Researcher: The target is a polyhydroxyalkanoic acid system family protein from Rhodoblastus: MGQIVSVDVKHSLGAEEAKRRVQAGIEAMKEKYGEQLSVLQVDWSDMHADVVVGAMGHSLKGAFDFLPDCVRVSLELPWILAMIADKAKSLIAHKTENMLLLPPPPKA

The starting antibody Fv, numbered sequentially along its heavy (H:) and light (L:) chains, is: VH: QVQLVQSGAEVKKPGSSVKVSCKASGYTEFTIDSHWVRQAPGQGLEWIGYIDLIKGKTEYNQKFKDKATITADESTNTAYMELSSLRSEDTAVYYCARQALLPFYWGQGTLVTVSS VL: DIQMTQSPSTLSASVGDRVTITCSASSSVNGVHWYQQKPGKAPKLLIYTTSNLQSGVPARFSGSGSGTEFTLTISSLQPDDFATYYCHQFTSTPWTFGQGTKVEVK

Modeller: All structures here, and every effect on binding, are computed rather than measured.

Researcher: What does L:Tyr48→His do?

Modeller: It is expected to make little difference, so the starting design remains the parent, the best so far on which each step builds. This framework tyrosine rests against the target's Ile80, while histidine keeps no lasting contact. That contact appears dispensable.

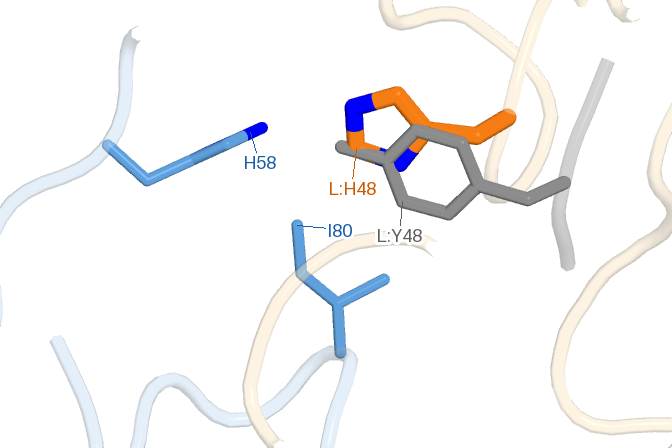
L:Tyr48→His near target His58 and Ile80, with the old side chain gray, the new one orange and target residues blue. Dashes in these pictures mark polar contacts in a single prediction; the discussion ignores those that don't recur across predictions.

Researcher: And H:Tyr27→His with H:Ile54→His?

Modeller: The pair is expected to hurt. In the parent, H:Tyr27 in CDR-H1 meets the target's Tyr33, and H:Ile54 in CDR-H2 lies along a target helix at Ser90, Leu91 and His94. The more polar histidines may suit these surfaces less well, but the variant cannot be placed reliably on the target.

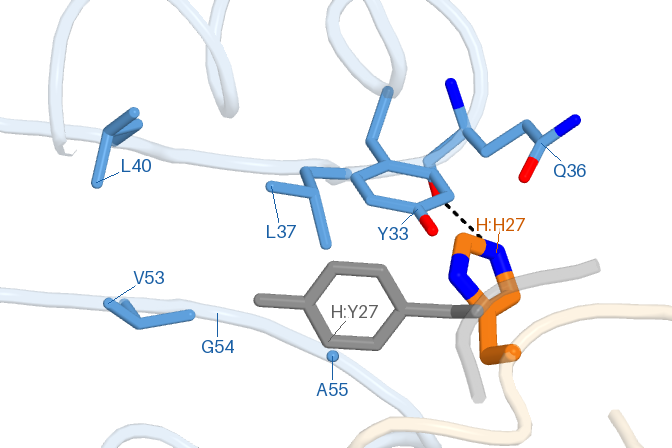
H:Tyr27→His beside target Tyr33, Gln36 and Leu37.

Researcher: What about H:Gly26→Ser, H:Tyr27→Phe and H:Tyr105→Arg?

Modeller: Together they are expected to hurt. H:Gly26 originally grazes target Tyr33 and Gln36, and H:Tyr105 in CDR-H3 grazes Met56. The replacements restrict the backbone, remove the H:Tyr27 hydroxyl and put a charge near methionine, but without a dependable model of the complex none can be singled out.

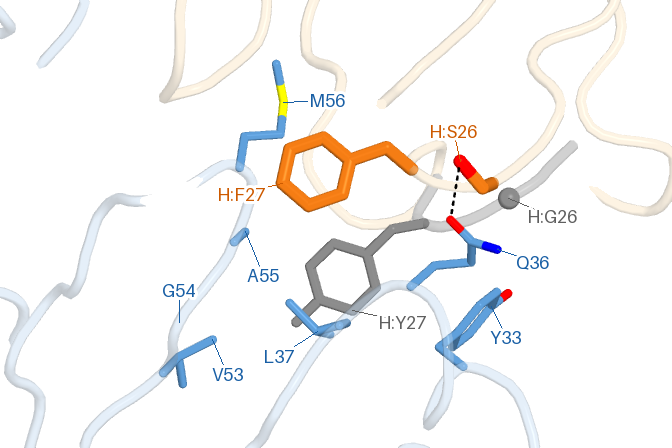
H:Tyr27→Phe and H:Gly26→Ser near target Tyr33, Gln36 and Leu37.

Researcher: How do H:Ile32→Ala and L:Phe90→Met fare?

Modeller: They are expected to hurt as well. The parent's H:Ile32 leans on target Lys87, and L:Phe90 in CDR-L3 on Met83. Trimming one and removing the other's ring may cost nonpolar packing, though the variant's arrangement is too uncertain to confirm it.

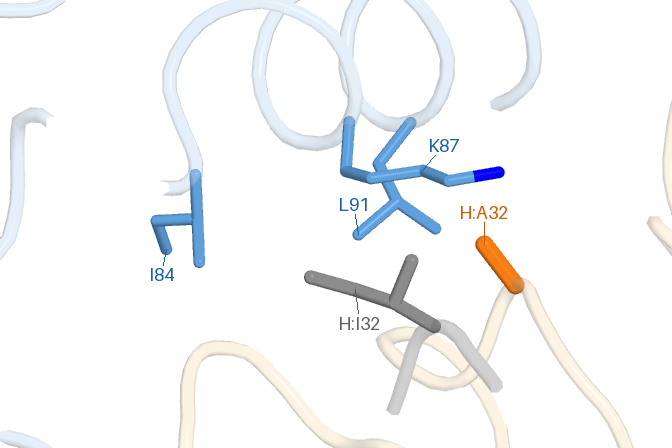
H:Ile32→Ala with target Ile84, Lys87 and Leu91.

Researcher: And H:Gly26→Ser, H:Lys55→Pro and H:Tyr105→Phe?

Modeller: This step is expected to hurt, so the parent stands. All three original residues only skim the target, H:Lys55 at Ser90. Losing glycine or adding proline could distort the loops, but there is no trustworthy structure to check that against.

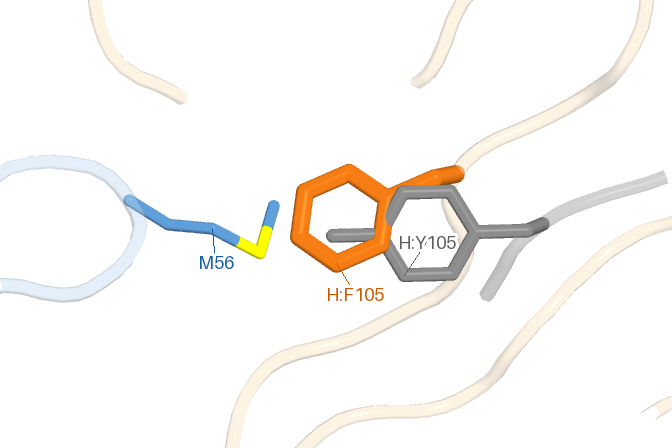
H:Tyr105→Phe next to target Met56.

Researcher: What happens with H:Phe30→Trp?

Modeller: Predicted binding is about level, and phenylalanine stays. Either ring sits against the target's Val53 and Leu91, so this hydrophobic patch seems to accept extra bulk without rewarding it.

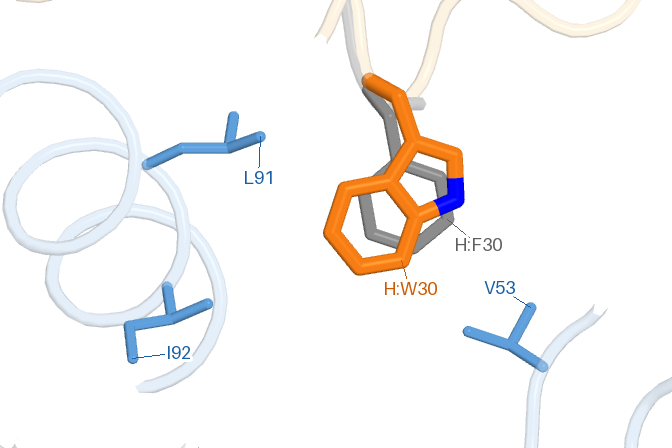
H:Phe30→Trp among target Val53, Leu91 and Ile92.

Researcher: And H:Pro103→Leu, in CDR-H3?

Modeller: That is expected to help, and it gives the new parent. Proline has no stable contact, whereas leucine reaches Met56 in a target loop, a good match of nonpolar side chains. Its neighbours shift too: H:Leu101 trades target Ala88 and Leu91 for Met56, H:Leu102 trades His58 for Ile80, and H:Ile32 picks up Leu91. The benefit may come from both the direct contact and a rearranged loop.

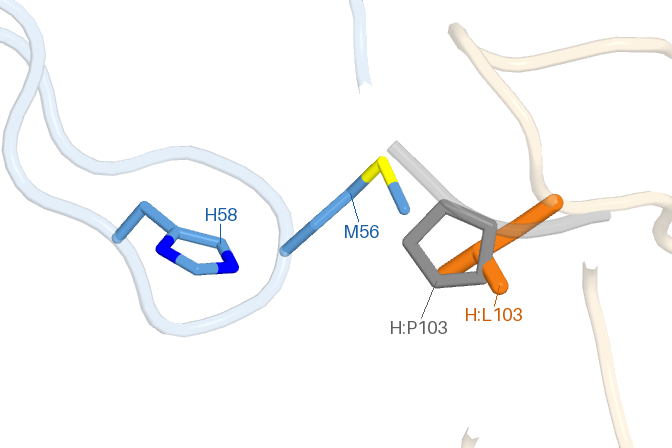
H:Pro103→Leu near target Met56 and His58.

Researcher: From that parent, what does L:Asn30→Gly do?

Modeller: It is expected to be neutral and is not kept. This CDR-L1 asparagine only brushes target Met83, so glycine probably gives up little by losing touch.

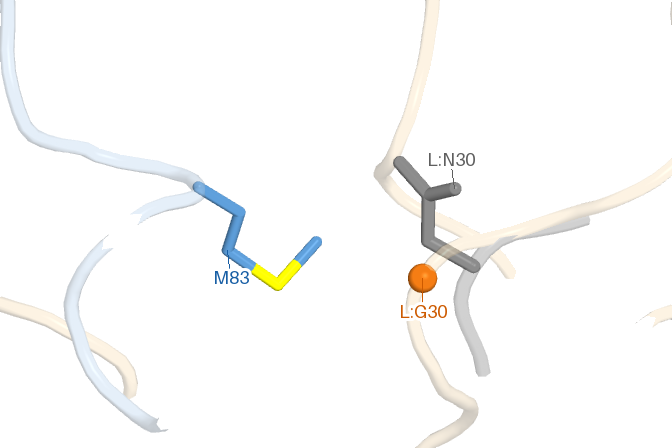
L:Asn30→Gly beside target Met83.

Researcher: What about H:Gln99→Leu?

Modeller: Leucine is expected to hurt here. The CDR-H3 glutamine lightly touches target Ile84, while leucine holds no contact. Target Met56 also loses H:Leu102 and L:Tyr48, although it gains H:Tyr105, and H:Glu29 gains a salt bridge to Lys32. Glutamine may matter mainly by supporting the loop's shape.

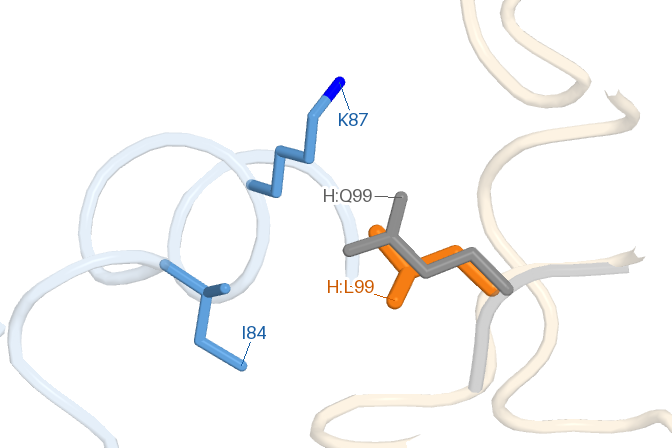
H:Gln99→Leu near target Ile84 and Lys87.

Researcher: And L:Gly31→Ala with L:Phe90→Trp?

Modeller: This pair is expected to help greatly, and both are carried forward. In the current parent L:Phe90 only grazes target Met83, but the broader tryptophan ring covers Met83 and Ile84. Alanine adds a faint touch on Met83 where glycine had none. Nearby, H:Leu102 gains Ile84 and L:Thr49 gains Met83, suggesting a better enclosed hydrophobic patch. This step alone cannot divide the credit.

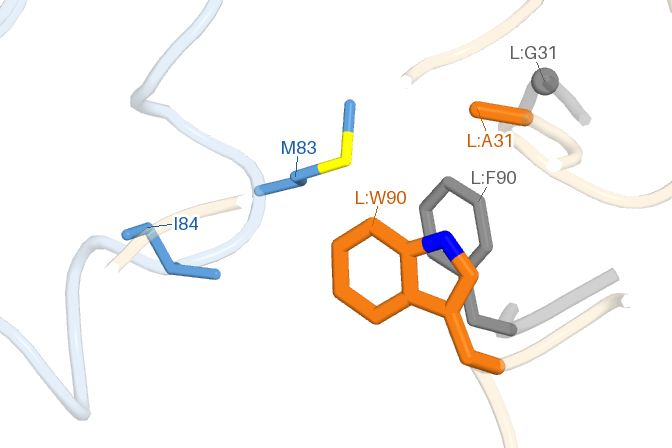
L:Phe90→Trp and L:Gly31→Ala with target Met83 and Ile84.

Researcher: How about H:Ile32→Tyr, H:Ile54→Thr and L:Thr91→Leu?

Modeller: The combination is expected to hurt badly. Tyrosine keeps the contacts with target Lys87 and Leu91, threonine loses Ser90 but adds a backbone hydrogen bond with His94, and leucine settles more fully against Met83. Elsewhere H:Tyr27 loses the packing and hydrogen bonds it has by now with target Ser38, which may contribute, although other contacts are gained.

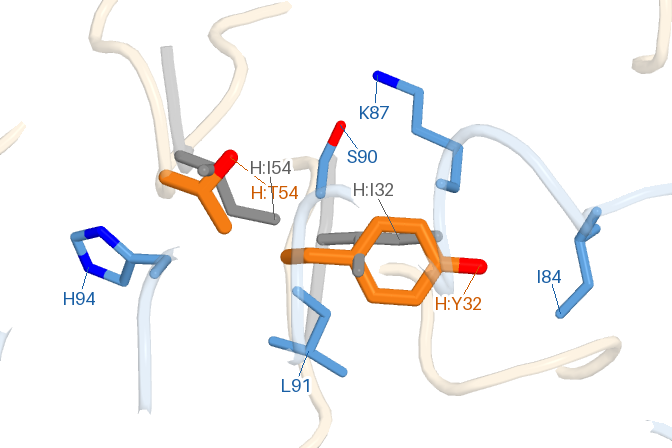
H:Ile54→Thr and H:Ile32→Tyr along target Lys87, Ser90, Leu91 and His94.

Researcher: What does the reversal L:Trp90→Phe do?

Modeller: Going back is expected to hurt, so tryptophan stays. Phenylalanine holds target Met83 but misses Ile84, and some CDR-H1 contacts lapse. Because L:Ala31 is unchanged, this isolates a contribution from tryptophan, plausibly its longer reach.

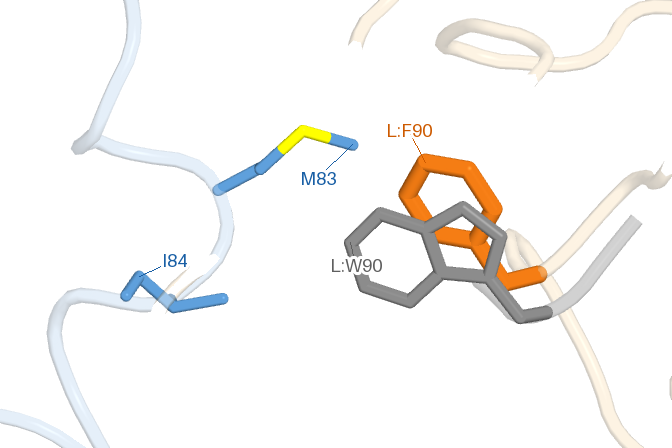
L:Trp90→Phe beside target Met83 and Ile84.

Researcher: And H:Thr31→Ser, H:Ile32→Ser and H:Ile54→Tyr?

Modeller: These are expected to hurt. H:Ser31 loses a slight touch on target Leu91, while H:Ser32 leaves Leu91 and scarcely reaches Lys87. H:Tyr54 keeps Leu91 and His94 but not Ser90, and H:Glu29 loses its backbone hydrogen bond with Lys95. Thinner coverage of the helix is a likely cause.

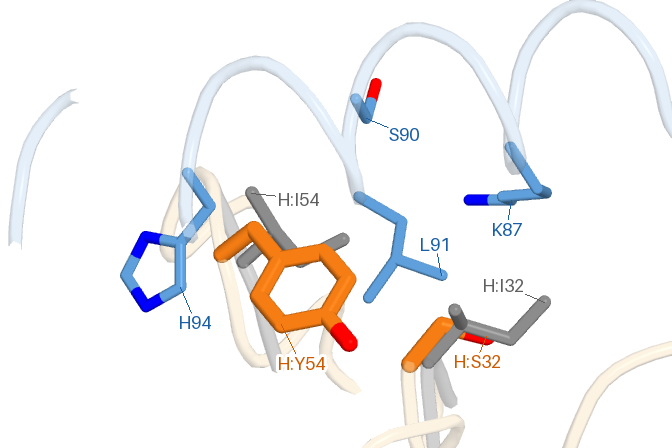
H:Ile54→Tyr and H:Ile32→Ser near target Lys87, Ser90, Leu91 and His94.

Researcher: What about just H:Ile32→Tyr and H:Ile54→Thr?

Modeller: They are expected to hurt severely, so the earlier large loss does not require L:Leu91. Tyrosine again meets target Lys87 and Leu91, and threonine again exchanges Ser90 for the backbone bond with His94. These contacts do not explain so large a drop.

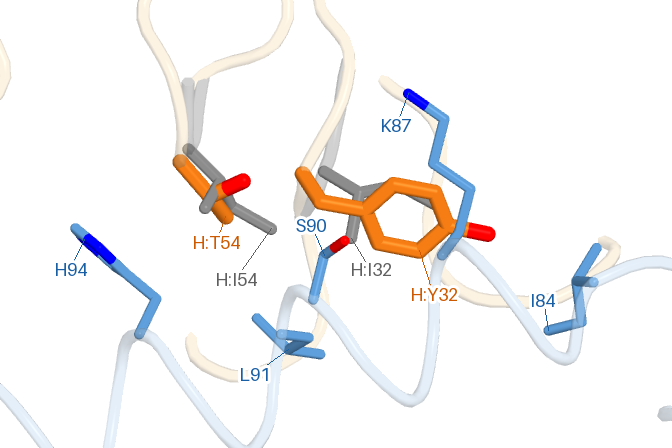
H:Ile54→Thr and H:Ile32→Tyr with target Ile84, Lys87, Ser90, Leu91 and His94.

Researcher: And H:Ile32→Tyr alone?

Modeller: By itself it is expected to hurt, though less severely. Tyrosine retains target Lys87 but loses Leu91, and hydrogen bonds vanish from H:Tyr27 to Ser38 and from H:Glu74 to His94. The long ring may fit less well than compact, branched isoleucine and shift the surrounding interface.

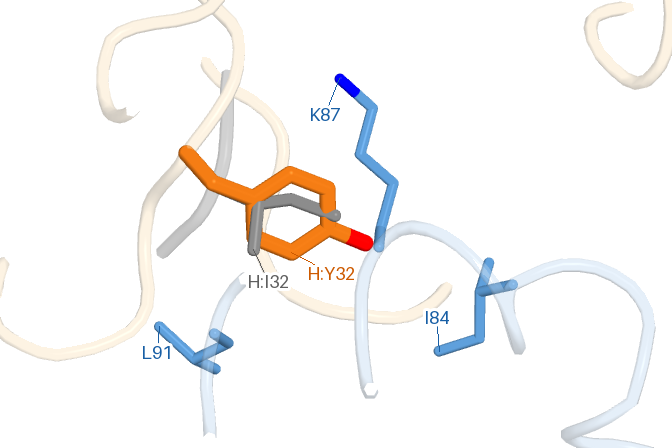
H:Ile32→Tyr near target Ile84, Lys87 and Leu91.

Researcher: What do H:Thr31→Asp, H:Ile54→Thr and L:Thr91→Leu do?

Modeller: Together they are expected to help, and this design becomes the parent. Aspartate, like the threonine before it, just brushes target Leu91. H:Thr54 keeps Ser90, Leu91 and His94 while adding the backbone bond with His94, and L:Leu91 turns a glancing contact with Met83 into nonpolar packing. Hydrogen bonds also appear from H:Lys55 to Ser90 and from H:Glu74 to Asn98. No replacement is isolated, but H:Thr54 and L:Leu91 both featured in a losing design with H:Tyr32, so context seems to matter.

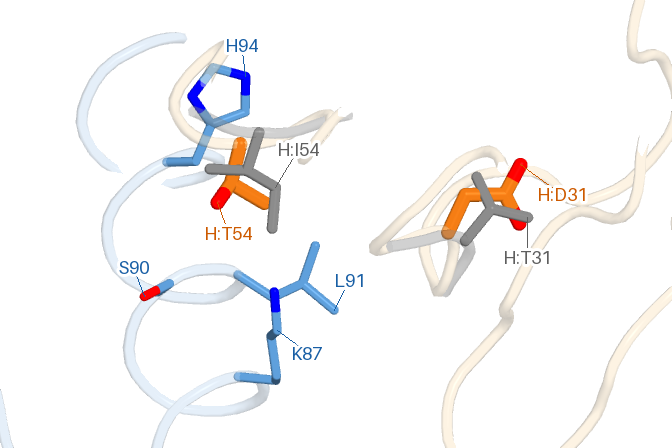
H:Ile54→Thr and H:Thr31→Asp beside target Lys87, Ser90, Leu91 and His94.

Researcher: Which design is best overall?

Modeller: That one, which is predicted to bind far better than the start. It carries H:Thr31→Asp, H:Ile54→Thr, H:Pro103→Leu, L:Gly31→Ala, L:Phe90→Trp and L:Thr91→Leu: VH: QVQLVQSGAEVKKPGSSVKVSCKASGYTEFDIDSHWVRQAPGQGLEWIGYIDLTKGKTEYNQKFKDKATITADESTNTAYMELSSLRSEDTAVYYCARQALLLFYWGQGTLVTVSS VL: DIQMTQSPSTLSASVGDRVTITCSASSSVNAVHWYQQKPGKAPKLLIYTTSNLQSGVPARFSGSGSGTEFTLTISSLQPDDFATYYCHQWLSTPWTFGQGTKVEVK

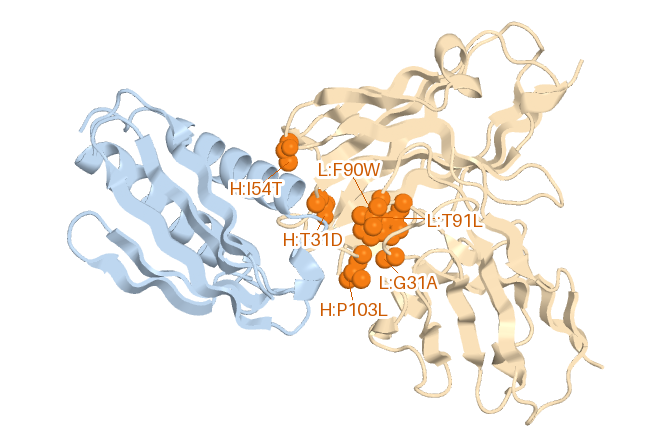
The whole final complex, with the target pale blue, the binder pale orange and side chains that differ from the start as orange spheres.

Researcher: So what does this target want from a binder?

Modeller: The predictions favor nonpolar cover for the target's Met56, Met83 and Ile84. Leucines at H:101 to H:103 gather around Met56, while L:Trp90 spans Met83 and Ile84, with L:Ala31, L:Thr49 and L:Leu91 also against Met83. H:Leu103 and L:Trp90 have the clearest individual support. Aromatic rings serve the neighbouring surface: H:Tyr27 lies against target Tyr33 and hydrogen bonds to Ser38, and phenylalanine or tryptophan at H:30 meets Val53.

Along the target helix, the favored design combines acids with compact side chains. H:Asp33 and H:Asp52 form salt bridges with Lys87, H:Glu29 pairs with Lys95, and H:Glu74 hydrogen bonds to His94 and Asn98. H:Ile32 rests on Lys87, and H:Thr54 against Ser90, Leu91 and His94.

The predictions argue against tyrosine at H:32, especially alongside H:Thr54, and against leucine at H:99. Very small residues at H:32, rings at H:54, proline at H:55 and replacements of H:Gly26, H:Tyr27 or H:Tyr105 also look unfavorable, though that evidence comes only from combinations.